A binder for this site on a putative nickel-responsive regulator from Variovorax had to cover a chemically mixed surface of helices, strands and loops. Hydrophobic side chains that favor burial lay close to charged groups that are costly to strip of water without a partner. All the structures and binding effects described here came from computed predictions, and none from a laboratory test.

The target sequence was: MNRFTISLDEQLARQFEMLIAQKRYTSRSEAVRDLIRYGLGRAGLRGMQFDAVVSACIASVSYVYDTREVALAARLQALRHENHGMVTACNQTPLDHGSCLECVVLRGPIAAVHDVADQLMSLRGVRHGQANVVALADDAAPHVHTHSSAPPHSHLTPLN

The starting binder, an 86-residue minibinder with three helices, was: SSEAEELEEALYKMLKSIPMSKELKVDFATDKLNTSLRARHLARRIKQDADDEELVEELEEELEETGEQMLDVYAKYIKKAIAANQ

Its first helix lay against the target's F16, L19 and Y38, its second ran from the loop around F50 past the V133 strand to H114 and D118, and its third met R28 and V32. Each round made replacements in the working design, the best binder so far, and was judged against it.

The first round introduced A39I, and the variant was predicted to match the working design. In the second helix, alanine had only grazed the target's L40, whereas the larger isoleucine packed against it. That extra hydrophobic contact brought no evident gain, and the replacement was set aside.

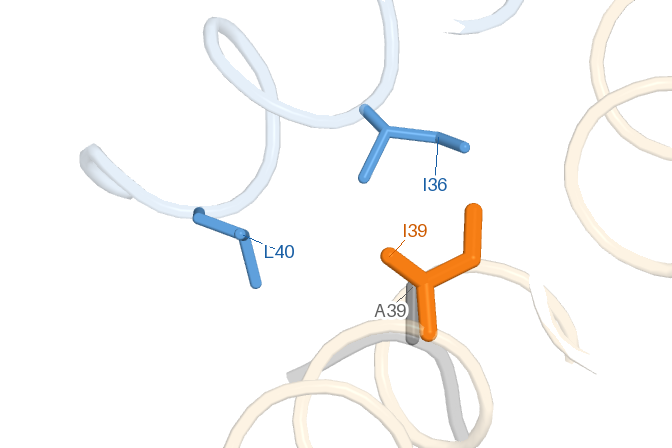
A39I near the target's I36 and L40, with the old side chain in gray, the new one in orange and target residues in blue. Here and below, any dashes link polar atoms that lie close in one sampled model; the text goes by what most predictions agree on, which may be fewer bonds.

Carrying E64P and D72A, the binder was predicted to attach far less firmly. Both acidic residues had formed salt bridges from the third helix, E64 to the target's R33 and D72 to its R28. The variant could not be placed with confidence. Lost charge pairing and a mid-helix proline, which lacks the amide hydrogen a helix needs, were both plausible causes.

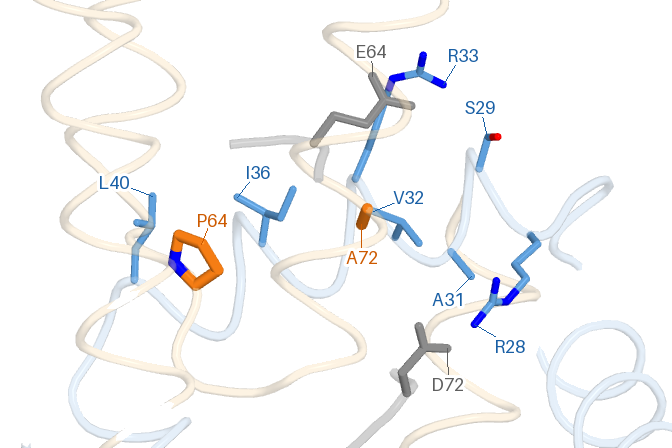
E64P and D72A overlaid on the earlier pose, near the target's R28, V32 and R33.

With E5P, the binder's modelled hold loosened. Near the start of the first helix, glutamate had rested against the target's Y38, while proline found no lasting contact. The binder's L7 also left the target's L19, and its E68 lost a salt bridge to R28, suggesting a disturbance beyond the replaced residue.

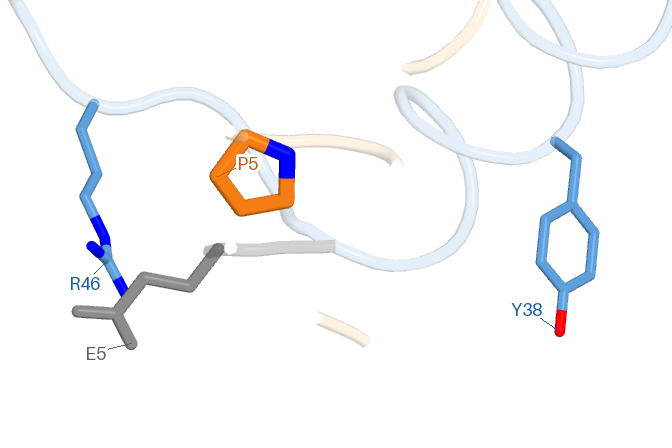
E5P beside the target's Y38 and R46.

The combination of E3Q, E5A, E9W and D27E was strongly detrimental to predicted binding. E3Q removed a negative charge near the target's D34, ordinarily a sensible change, but E5A gave up the contact with Y38. None of the new side chains engaged the target consistently, even the large tryptophan. The binder shifted, and its L7 and L11 came away from the target's L19 and F16. No single replacement could be blamed.

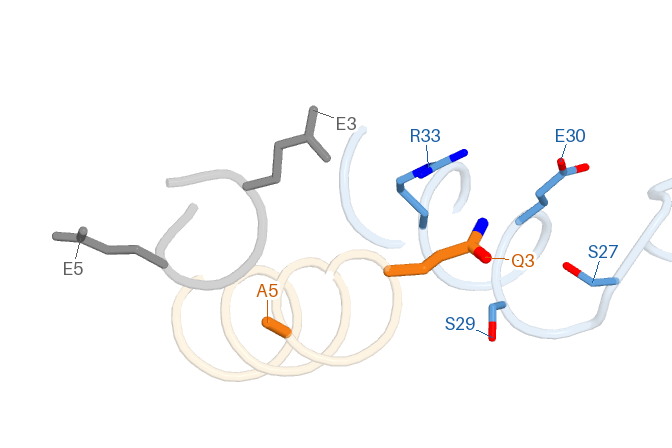
E3Q and E5A near the target's S27, S29, E30 and R33, with the old binder overlaid on the new pose.

A binder bearing E6I, Y12K, G67D and L71F was predicted to underperform the working design by a wide margin. E6 had touched the target's K23, and Y12 its G47 and F50. In the third helix, G67 had sat near the target's V32 and I36, with L71 packed against F16, V32 and L35. No reliable pose emerged, so the cause was uncertain, although adding a charge and a bulky ring to that hydrophobic patch may have been costly.

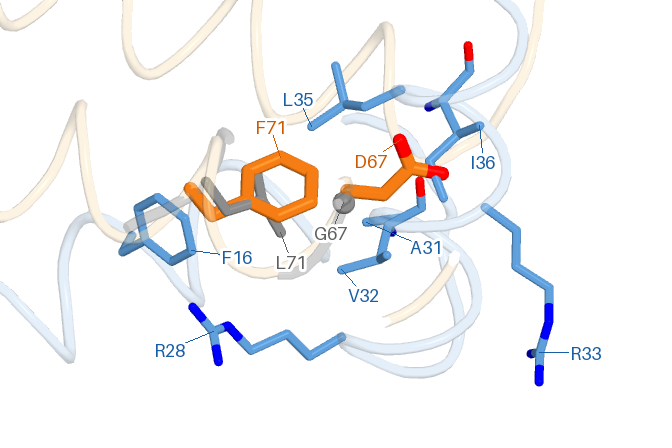
L71F and G67D overlaid on the earlier pose, near the target's F16, V32, L35 and I36.

Carrying E6F alone, the binder was expected to attach less firmly. Glutamate had lain against the target's K23, a reasonable neighbor for an acid, whereas phenylalanine packed against Q15 in a shifted pose. The binder's L11 lost the target's F16 and its M20 lost F50, so the ring apparently found a partner at the expense of existing hydrophobic contacts.

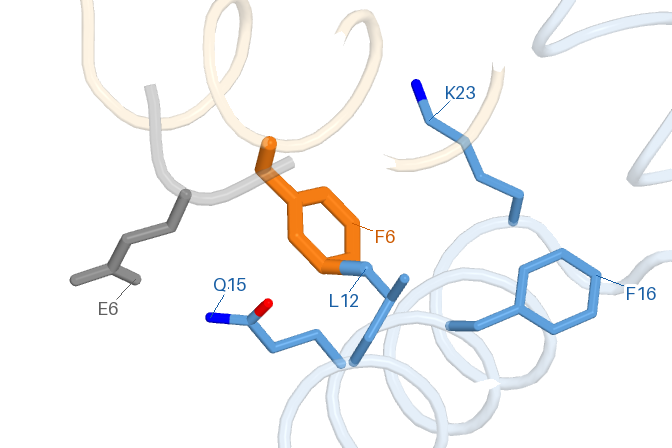
E6F among the target's L12, Q15, F16 and K23.

With K32Y, A39I, D49N and G67V, the predicted hold tightened. In the second helix, K32 had touched the target's M48 and hydrogen-bonded to the G44 backbone. Tyrosine instead packed against L45, R46 and F50 and bonded to the R46 backbone. In the third helix, valine reached the target's V32, L35 and I36, where glycine had offered almost nothing, while I39 and N49 made no persistent contact. The ring and the valine both suited their largely nonpolar surroundings, but this round could not apportion the credit. All four replacements entered the working design.

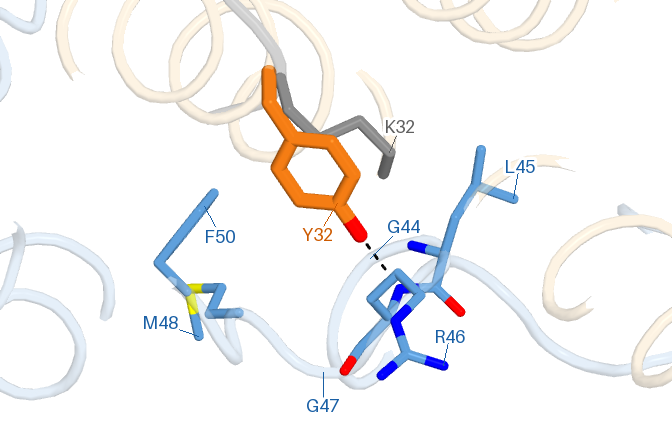
K32Y beside the target's G44, L45, R46, M48 and F50.

E3Q, E5L, L37R and E68P together were detrimental to modelled binding. Q3 made a backbone hydrogen bond with the target's D34, and L5 still packed on Y38, though without glutamate's hydrogen bond. L37 had nestled among the target's H114, A117, D118 and M121, but arginine kept only H114 and reached A131, and the binder's nearby R40 lost its salt bridges to D115 and D118. P68 meanwhile gave up the salt bridge to the target's R28. Damage to either helix could have explained the result.

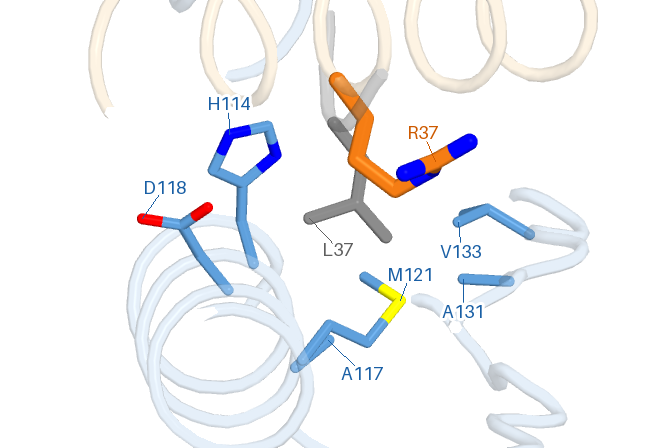
L37R among the target's H114, A117, D118, M121 and A131.

The variant with S36F and I82L was predicted to be level with the working design. Serine had made only glancing contact, while phenylalanine packed against the target's G39, M48 and H114, although the binder's adjacent L37 lost A117. Near the end of the third helix, I82L exchanged the target's L12 for A13. Gains and losses may have cancelled, and neither replacement was kept.

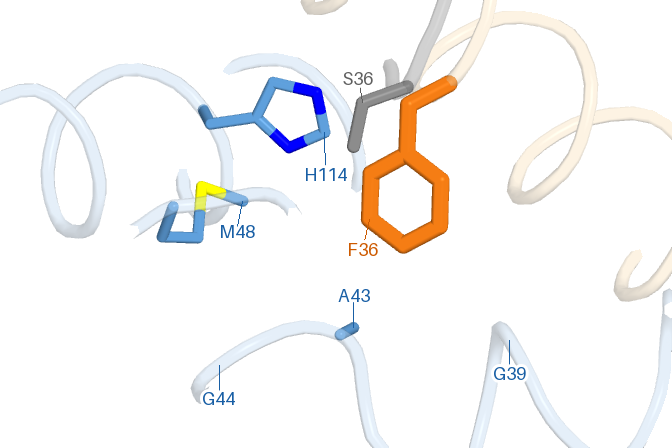
S36F near the target's G39, A43, G44, M48 and H114.

Carrying M14K, I39A, K47E and V67G, the binder was predicted to attach about as firmly as before. K14 packed against the target's L12, which methionine had merely brushed, and positions 39 and 47 were without steady contacts before or after. Restoring glycine at 67 surrendered the packing on the target's V32, L35 and I36. The earlier gain therefore seemed not to depend strictly on V67 or I39, though the accompanying replacements might have compensated. The working design stayed unchanged.

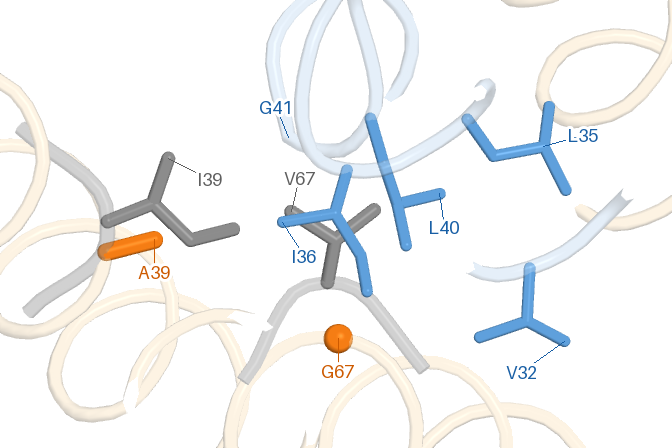
V67G and I39A near the target's V32, L35, I36 and L40.

With Y32F, the computed hold stayed about the same. Removing the hydroxyl ended the hydrogen bond to the target's R46 backbone, but the ring remained against F50 and touched M48 in place of L45 and R46. This suggested that aromatic packing mattered more here than the hydrogen bond. Tyrosine was retained.

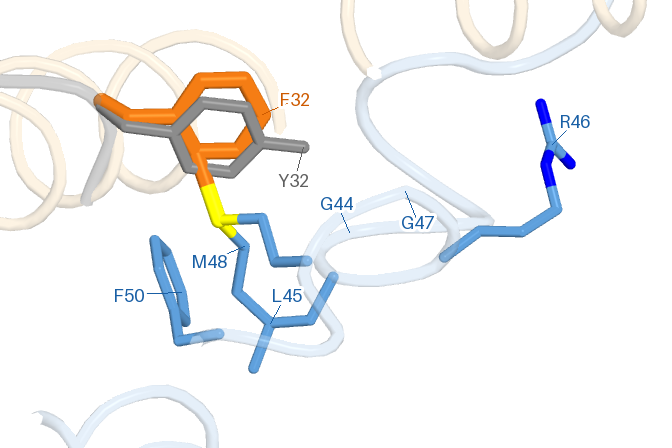
Y32F beside the target's L45, R46, M48 and F50.

As far as predicted binding went, E9Q was neutral. This first-helix glutamate had formed a salt bridge with the target's R46, and the uncharged glutamine had no stable partner. The pair was apparently dispensable, perhaps because the binder's K79 gained a salt bridge to the target's D9. E9 stayed.

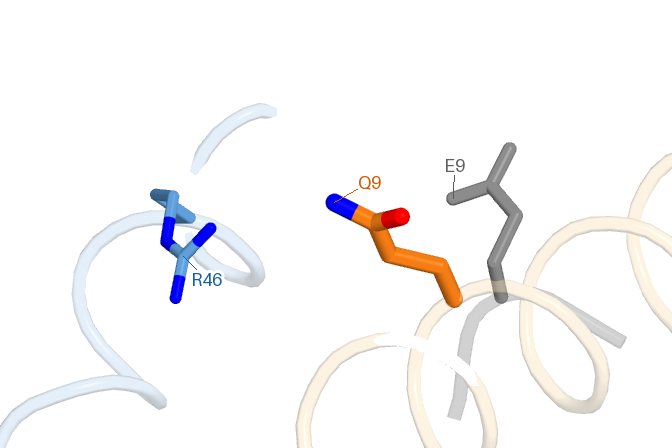
E9Q beside the target's R46.

The binder with S1D, T30N, Y32F and A43K was predicted to fall short of the working design. D1 scarcely reached the target's Y38, N30 preserved threonine's hydrogen bond to the A135 backbone, and K43 gained one to the I36 backbone. F32 left the target's F50 and lay against G41, G44, L45 and M48, while the binder's K22 lost V53 and its K25 lost the salt bridge to D51. Since Y32F alone had been tolerated, the other replacements or their combination with it probably unsettled this end of the second helix.

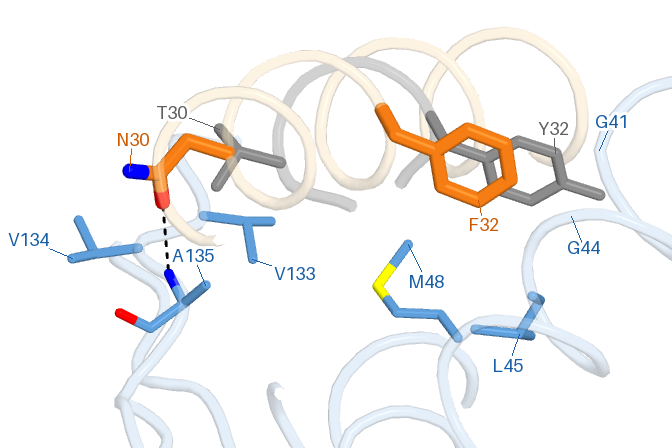
Y32F and T30N near the target's G44, L45, M48, V133 and A135.

Carrying L11M, the binder was expected to attach with roughly equal firmness. Methionine packed against the target's F16 just as leucine had, consistent with a first-helix position that accepted either hydrophobic side chain. The replacement was not adopted.

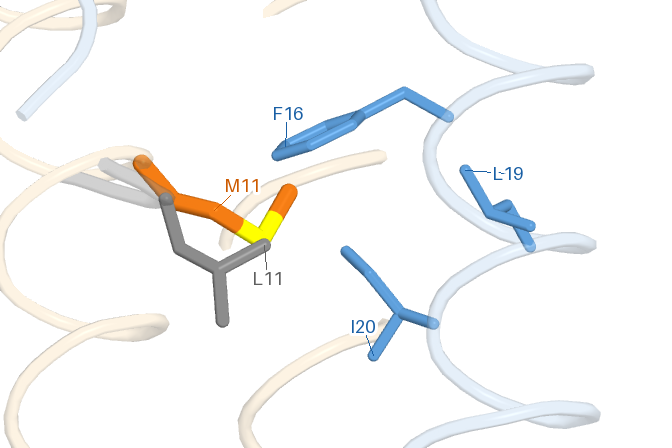
L11M near the target's F16, L19 and I20.

With M14K and K47L, the modelled hold tightened. Methionine had only skimmed the target's L12, and lysine packed against L8. In the second helix, K47 had lacked a steady partner, whereas leucine met the target's I36, a good hydrophobic match. The binder's E3 also gained a salt bridge to the target's R24. M14K had appeared earlier in a neutral combination, which made L47 a tempting explanation, but neither was tested alone. Both were carried forward.

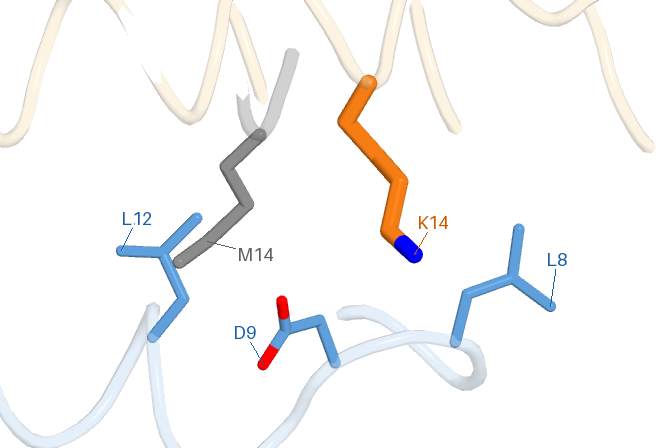
M14K near the target's L8, D9 and L12.

Y12E was beneficial to predicted binding. By then, this first-helix tyrosine made only marginal contact with the target's Q49 and F50. Glutamate formed a salt bridge with R42 and packed against M48, and the binder's E5 and E8 also gained contacts with R42. An underused ring had apparently given way to part of an acidic cluster around that arginine, and the replacement was kept.

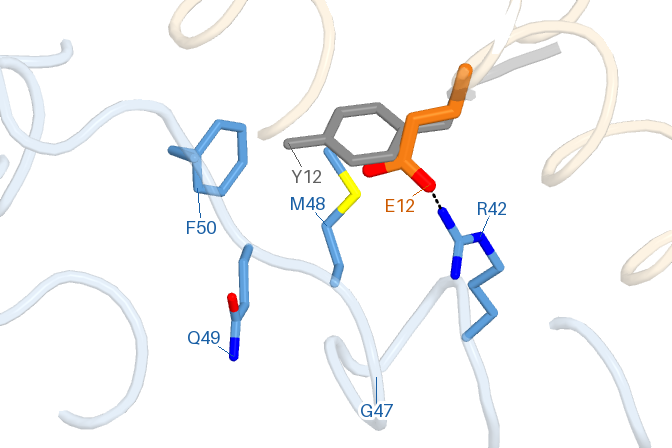
Y12E near the target's R42, M48, Q49 and F50.

That variant was the best overall, with a confidently modelled interface and far better predicted binding than the starting design. It carried Y12E, M14K, K32Y, A39I, K47L, D49N and G67V.

Its sequence was: SSEAEELEEALEKKLKSIPMSKELKVDFATDYLNTSLRIRHLARRILQNADDEELVEELEEELEETVEQMLDVYAKYIKKAIAANQ

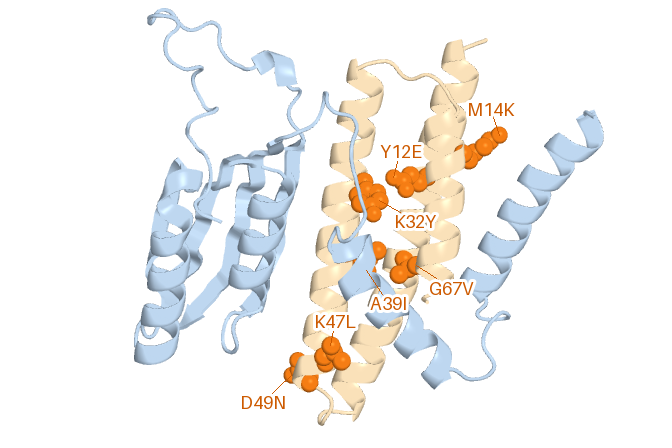
The final complex, with the target in pale blue, the binder in pale orange and side chains that differ from the start as orange spheres.

The predictions favored an acidic first-helix face, with the binder's E5, E8, E9 and E12 gathered at the target's R42, and E12 had the most direct support. Along the second helix, they favored either tyrosine or phenylalanine at 32 against the target's M48 and F50, and hydrophobic side chains at 33, 37 and 47 against V133, M121 and I36 respectively. Polar contacts that were never tested in isolation completed the model. The binder's T30 and N34 bonded to the target's strand backbone, its K22, K25, R40 and R44 paired with acidic residues, and its third helix offered glutamates to R28 and aliphatic side chains to F16 and L35.

The predictions disfavored proline at binder position 5 and phenylalanine at 6. Less certainly, because other replacements came with them, they argued against proline in the third helix and charges at the hydrophobic sites facing positions 37 and 67. Extra bulk at 36 or 39 brought no clear predicted gain, even where it added contact.